Q: The target is an immunity 53 family protein from Cytophagales: MNDQDTKNINILQWLQEWYQSQCNGDWEHQYGISINTLDNLGWDLKIDIYNTELEGLEIDYQVVEVNENDWYGFKADRYKYEAFGDPTKLETLIKKFKEIVESISISE

The starting minibinder is: SEEIFEGYSEEVLEEIKEVLKEVMEEVRKIGDNVSKEEVIELLEKQLDKVSGDARELLNKIIRELSGYSGSPRFFLTIPDSAVKDAIRRKRQ

Here is the predicted structure of the unmutated complex.
């Protein structure tokens, strides 16, 4: 088995651990993570990044589309990461967040 | 993004929700080759059909879209999701 297979199995565990790492007795009472479905078929993932290692992150909304059934987009506005995707993309939205988090950690 | 919807009445938010629904339908009709300029033009045509606070909010939405990149077909997902969230918050 390669690292990619293990990594894919663990994406929900990664998100749980990231959330736990933000919990300091204060953040978790005001901020958090939400996963919702879209009326127009798809996922909406919102993650508060204020007072985290990602605070201040600004990414204008970007859409990566293969076709009308294979797309996702993401943004950040200094306070919140928000991502959207077709019904098959929930894991992808979380993985994109993980990539962003890991890019910040490496640059320290 | 979500902040631009704060402070508007439920009536205004409902009006914007309907505008976005109409424009999203027009974007679907254009299909795969819709351009960012076409999405913005469709929204700008709606400015003549709204007034007051609704027009103000629609202008803020258009301004934010100027910075979006990638496929324009899904640009309106952001404001559509945000306005629906804002309406739900007012009803609670």
């Amino acid at each position: 088995m390669n690292d990619q297979d293990t990594k894919n199995i663990n994406i929900l565990q990664w998100l749980q651990e990231w959330y736990q790492s933000q919990c300091n007795g204060d953040w978790e009472h005001q901020y958090g993570i939400s996963i919702n479905t879209l009326d127009n078929l798809g996922w909406d993932l919102k993650i508060d990044i204020y007072n985290t290692e990602l605070e201040g992150l600004e990414i204008d909304y970007q859409v990566v589309e293969v076709n009308e059934n294979d797309w996702y987009g993401f943004k950040a506005d200094r306070y919140k990461y928000e991502a959207f995707g077709d019904p098959t993309k929930l894991e992808t939205l979380i993985k994109k967040f993980k990539e962003i988090v890991e890019s910040i950690s490496i640059s320290e | 993004s979500e902040e631009i919807f704060e402070g508007y009445s439920e009536e205004v938010l409902e009006e914007i929700k309907e505008v976005l629904k109409e424009v999203m339908e027009e974007v679907r009709k254009i299909g795969d080759n819709v351009s960012k300029e076409e999405v913005i033009e469709l929204l700008e045509k709606q400015l003549d059909k709204v007034s007051g606070d609704a027009r103000e909010l629609l202008n803020k939405i258009i301004r934010e879209l100027s910075g979006y990149s990638g496929s324009p077909r899904f640009f309106l997902t952001i404001p559509d999701s945000a306005v629906k969230d804002a309406i739900r918050r007012k009803r609670q």

All structures and binding effects here are computed predictions, not experimental measurements.

How does the binder fare with E3L and F74L?

A: It comes out far behind in the prediction, with no reliable placement on the target. In the parent, loop residue E3 only grazes target Y79, while F74 on helix 4 lies against target V63, E65, E68 and W71. Losing that ring is the likelier cause, though the mutations are not separated.

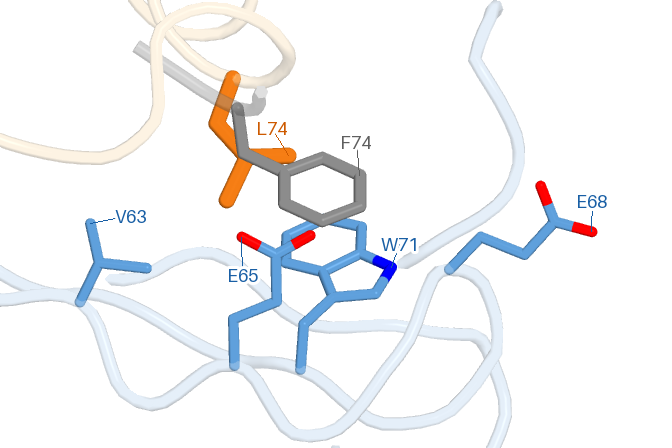
F74L, old side chain gray and new orange, with target V63, E65, E68 and W71 in blue. Only one of the repeated predictions is pictured each time, with dashes for its possible hydrogen bonds; some don't hold up in repeat predictions, and the text doesn't count them.

Q: What about F74G with K84R?

A: This ranks far worse, and its binding mode is uncertain. Arginine keeps the charge that binder K84 pairs with target D39, whereas glycine removes F74's side chain and may loosen the helix.

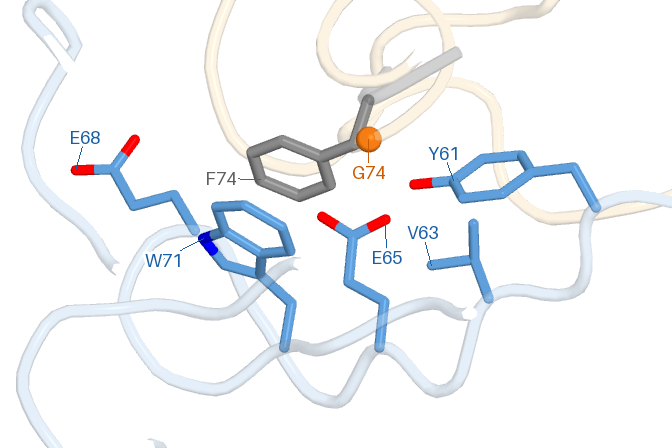
F74G beside target Y61, V63, E65, E68 and W71.

Q: And R73Y, F74E and F75T together?

A: Predicted affinity is much lower, with no dependable complex. Binder R73 gives up the charge that pairs with target E65 and E68, and both phenylalanines covering target V63 turn polar. Any of these could contribute.

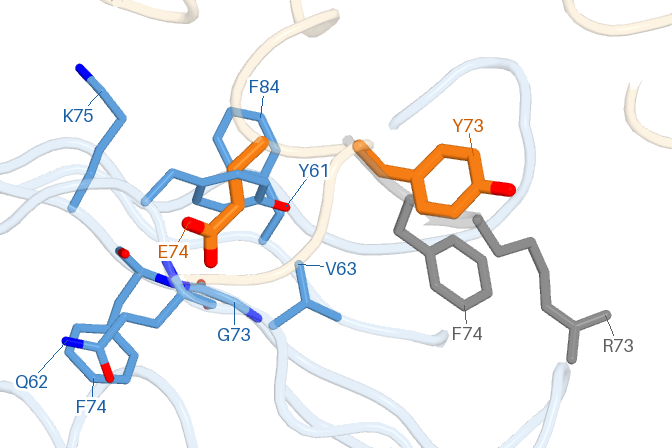
F74E and R73Y on the parent's pose, near target Y61, V63 and F84.

Q: What do S1D, S69M and I78G do?

A: They are expected to hurt badly, leaving the pose unresolved. Binder S1 is peripheral, and S69 bonds to target Y61 and V63 through backbone atoms that methionine retains. Removing I78, which rests against target Y61, K75 and F84, is a plausible but unisolated cause.

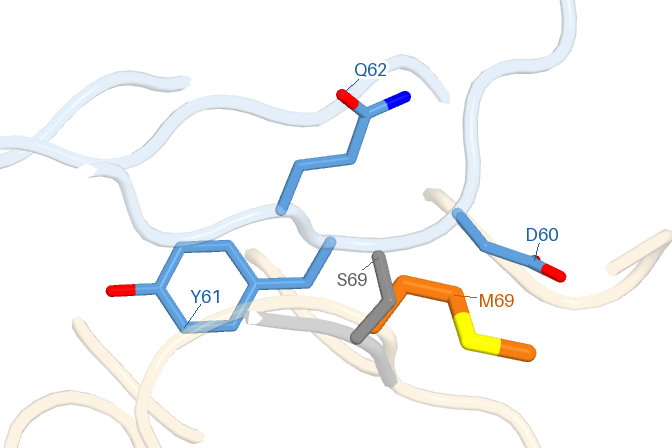
S69M on the parent's pose, near target D60, Y61 and Q62.

Q: How does R73N do alone?

A: It is far inferior by the score and has no trustworthy pose. Short, neutral asparagine cannot replace the salt bridges to target E65 and E68, suggesting that this acidic patch favors a long, positive side chain.

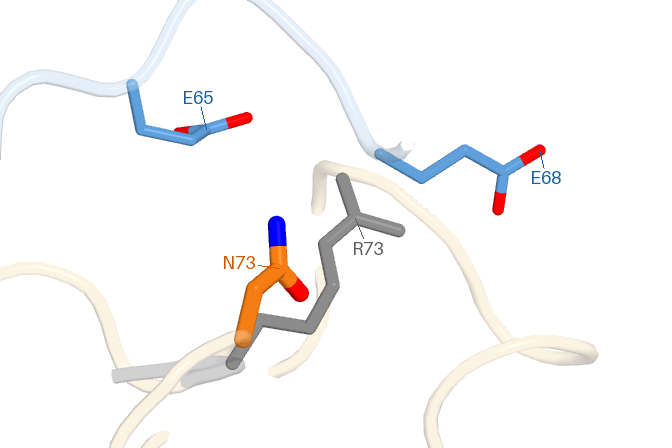
R73N with target E65 and E68.

Q: And F74I alone?

A: The design ranks far worse, without a settled placement. Isoleucine is still hydrophobic, so the surface around target V63 and W71 seems to need phenylalanine's size or flat shape too.

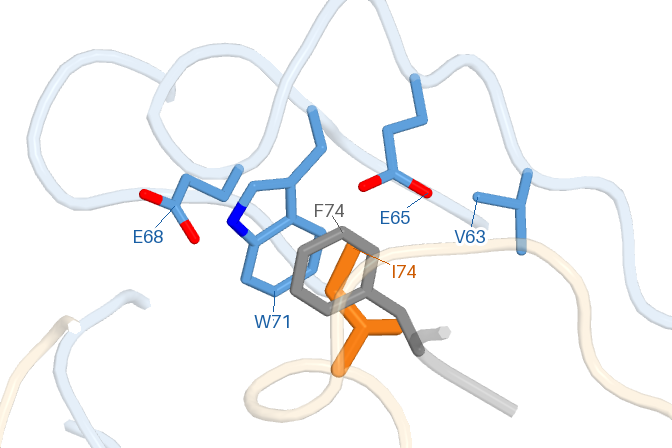
F74I with target V63, E65, E68 and W71.

Q: What happens with F75N?

A: Predicted affinity is far lower, and the pose is in doubt. The parent's F75 contacts target V63, and polar asparagine is probably a poor partner for that nonpolar side chain.

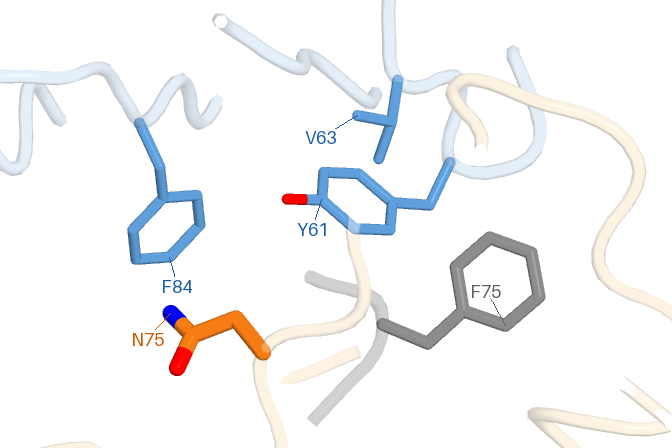
F75N on the parent's pose, near target Y61, V63 and F84.

Q: How about S71R?

A: It comes out behind in the prediction, with no clear binding mode. Binder S71, in the loop before helix 4, hydrogen-bonds to target E65 and the backbone of V63. Arginine may be too bulky for so close an approach.

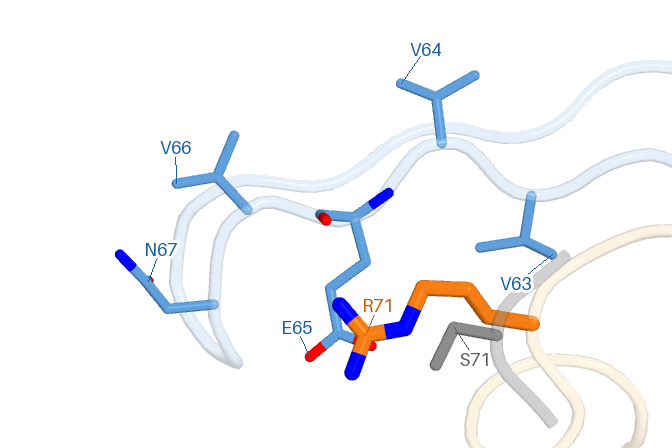
S71R on the parent's pose, along target V63 through N67.

Q: What does E3K do?

A: It ranks about level, so the parent stays. The faint contact with target Y79 disappears, as does binder E2's salt bridge to target K46, suggesting that neither matters much.

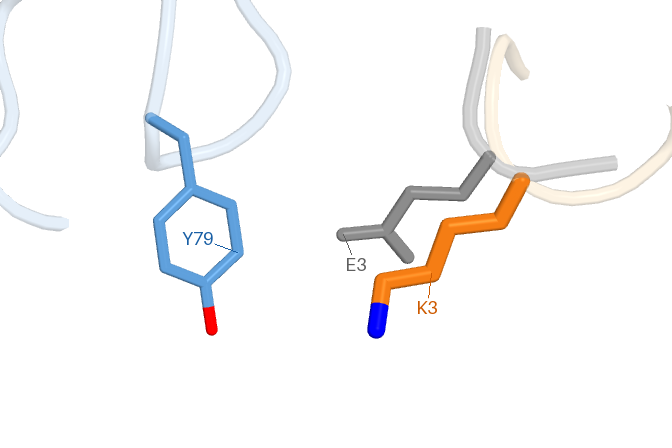
E3K beside target Y79.

Q: And E2S with F75D?

A: That pair is expected to hurt greatly, and no reliable complex emerges. Serine cannot keep binder E2's salt bridges to target K46 and K80. Still, F75D may be explanation enough, since it puts a charge beside target V63, where even asparagine fares poorly.

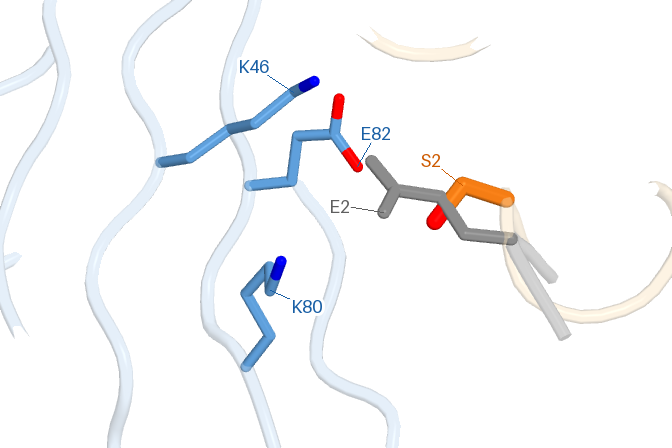
E2S on the parent's pose, near target K46, K80 and E82.

Q: What comes of M24F and I78V?

A: The design comes out ahead in the prediction and becomes the parent. Position 24 on helix 1 still only brushes target N40, and the smaller V78 keeps target Y61, K75 and F84 as partners. Binder S81 gains a hydrogen bond to target K46, although binder D80 nears the like-charged target D39. Helix 4 may sit better, but neither mutation can be credited alone.

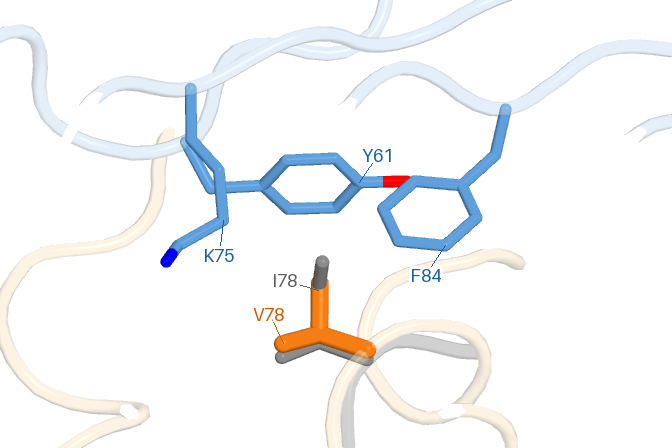
I78V with target Y61, K75 and F84.

Q: How do F24Y, Y68I and R73F fare?

A: They rank far worse, leaving the placement uncertain. The binder loses Y68's ring against target Y61 and adds a hydroxyl near target N40. Given R73N, removing the charge facing target E65 and E68 could suffice.

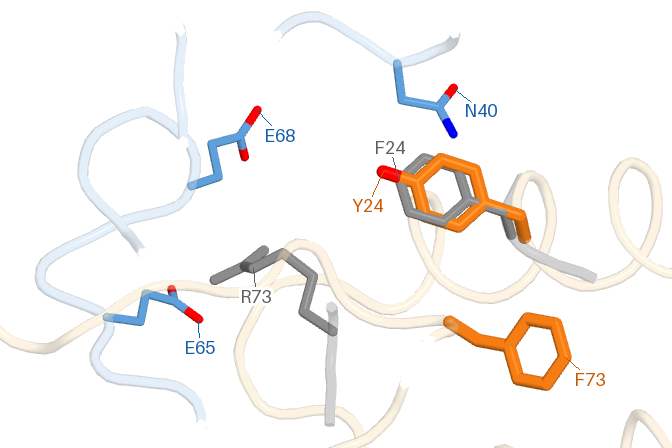
F24Y and R73F on the parent's pose, near target N40, E65 and E68.

Q: What about T77V?

A: Predicted affinity is higher, and the mutation is carried forward. On helix 4, valine keeps threonine's contacts with target L38 and F84 and adds W71. Swapping a hydroxyl for a methyl probably suits this hydrophobic patch while preserving shape.

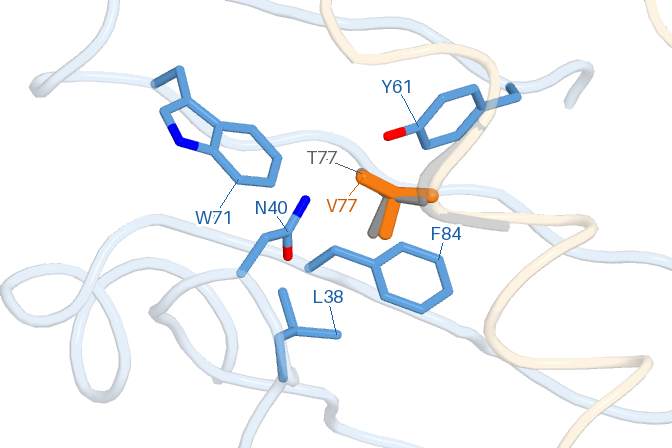
T77V among target L38, N40, Y61, W71 and F84.

Q: And S69I with F75V?

A: The design is far inferior by the score. The binder shifts, and both positions lose their hold on target Y61 and V63. Binder S71 also stops resting against target E65, and binder F74 loses a backbone hydrogen bond to target Y61. Valine may be too short to replace F75, though S69I could contribute.

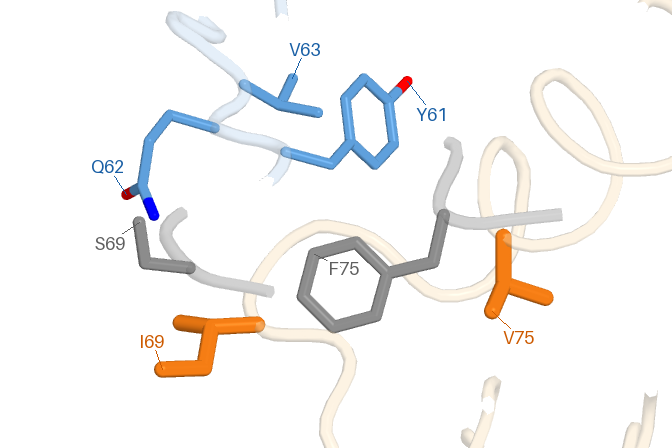
S69I and F75V with target Y61, Q62 and V63.

Q: What do K17R, S69T and P79M do?

A: Together they rank better, giving a new parent. On helix 1, R17 forms a salt bridge with target D39, where K17 has no lasting contact. T69 loses serine's backbone bonds, and position 79 stays off the interface.

The binder also repositions, bringing its K21 against target D39 and its D32 against target N67 and E68. Binder Y68 leaves target Y61, binder S71 loses its packing against target E65, and binder R73 loses its salt bridge to target E68. The gains apparently outweigh the losses, but no single mutation is isolated.

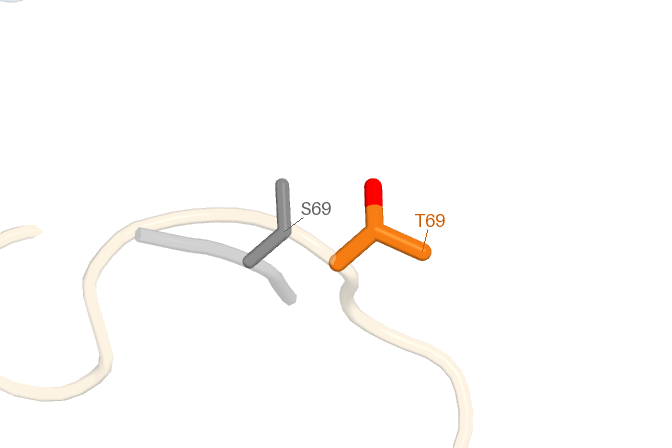
S69T, with the old binder laid onto the new pose and no target residue near enough to draw.

Q: How about E25K and D53E?

A: Predicted affinity is essentially unchanged, and neither is kept. These positions, on helices 1 and 3, make no stable target contact before or after.

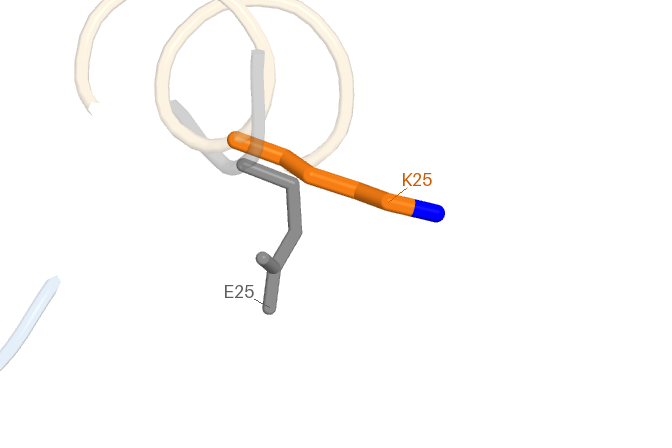
E25K, with no target residue near enough to draw.

Q: And E6K, E25K and R89E?

A: The design roughly ties with the parent, which stays. All three reverse a charge without engaging the target, which probably explains the tolerance.

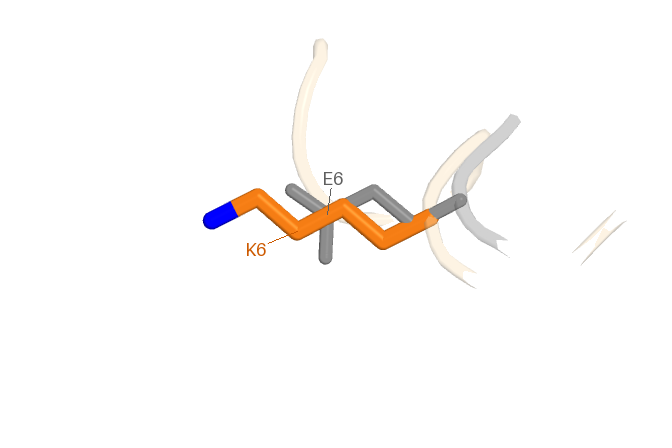
E6K, with no target residue within drawing range.

Q: What does S81H do?

A: It is expected to hurt severely, and the pose becomes unreliable. The parent's S81, on helix 4, hydrogen-bonds to target D44 and K46 while touching F84. A histidine ring probably overcrowds that site.

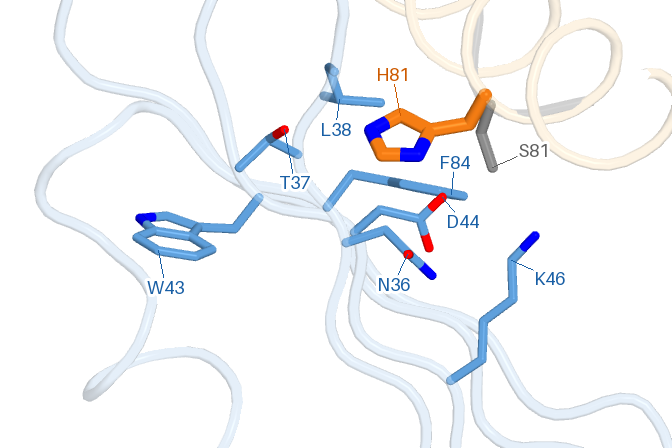
S81H on the parent's pose, near target L38, D44, K46 and F84.

Q: And S81K?

A: It comes out far behind in the prediction, with no convincing placement. Lysine could in principle pair with target D44, but it is long and would sit near the positive K46. As with histidine, limited room is the likely problem.

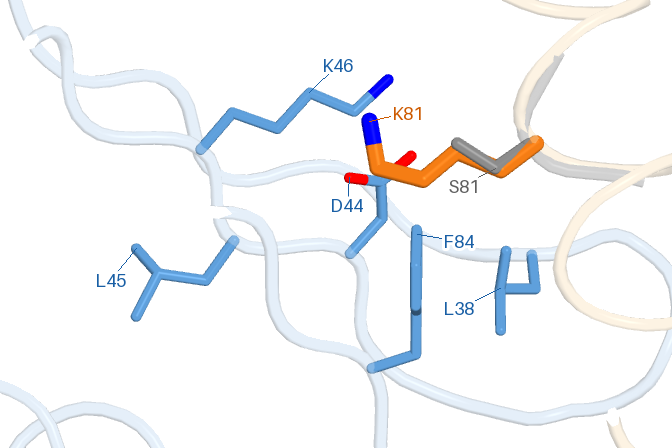
S81K on the parent's pose, near target L38, D44, K46 and F84.

Q: Which design is best overall?

A: The one carrying K17R, M24F, S69T, T77V, I78V and P79M ranks far better than the start and has a confidently predicted interface.

Its sequence is: SEEIFEGYSEEVLEEIREVLKEVFEEVRKIGDNVSKEEVIELLEKQLDKVSGDARELLNKIIRELSGYTGSPRFFLVVMDSAVKDAIRRKRQ

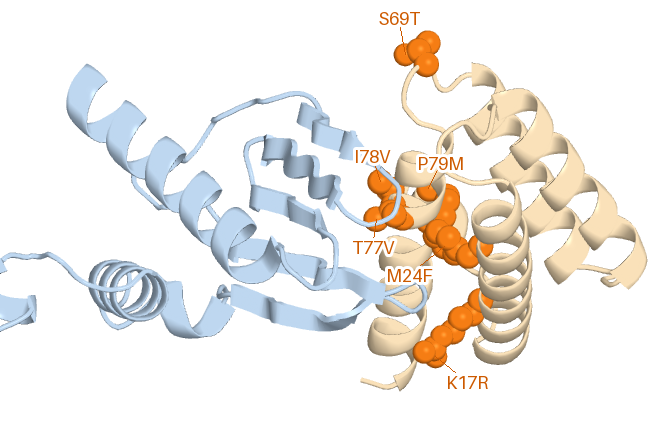
The final complex, target pale blue and binder pale orange, with mutated side chains as orange spheres.

Q: What does this target want from a binder?

A: The predictions favor a helix presenting a hydrophobic face to the target's strands. Binder F74 supplies an aromatic ring against target Y61, V63, W71, G73 and F84, supported by compact valines at 77 and 78. Phenylalanine also appears preferred at 75, though the final contacts do not explain why.

Around that core, they favor small hydrogen-bonding serines at binder 71, for target E65, and at 81, for target D44 and K46. Complementary charges line the rim: binder R73 meets target E65, binder R17 and K84 meet target D39, and binder D85 meets target K46.

They disfavor replacing the binder's rings at 74 and 75, removing the positive charge at 73, or putting bulky side chains at 71 or 81.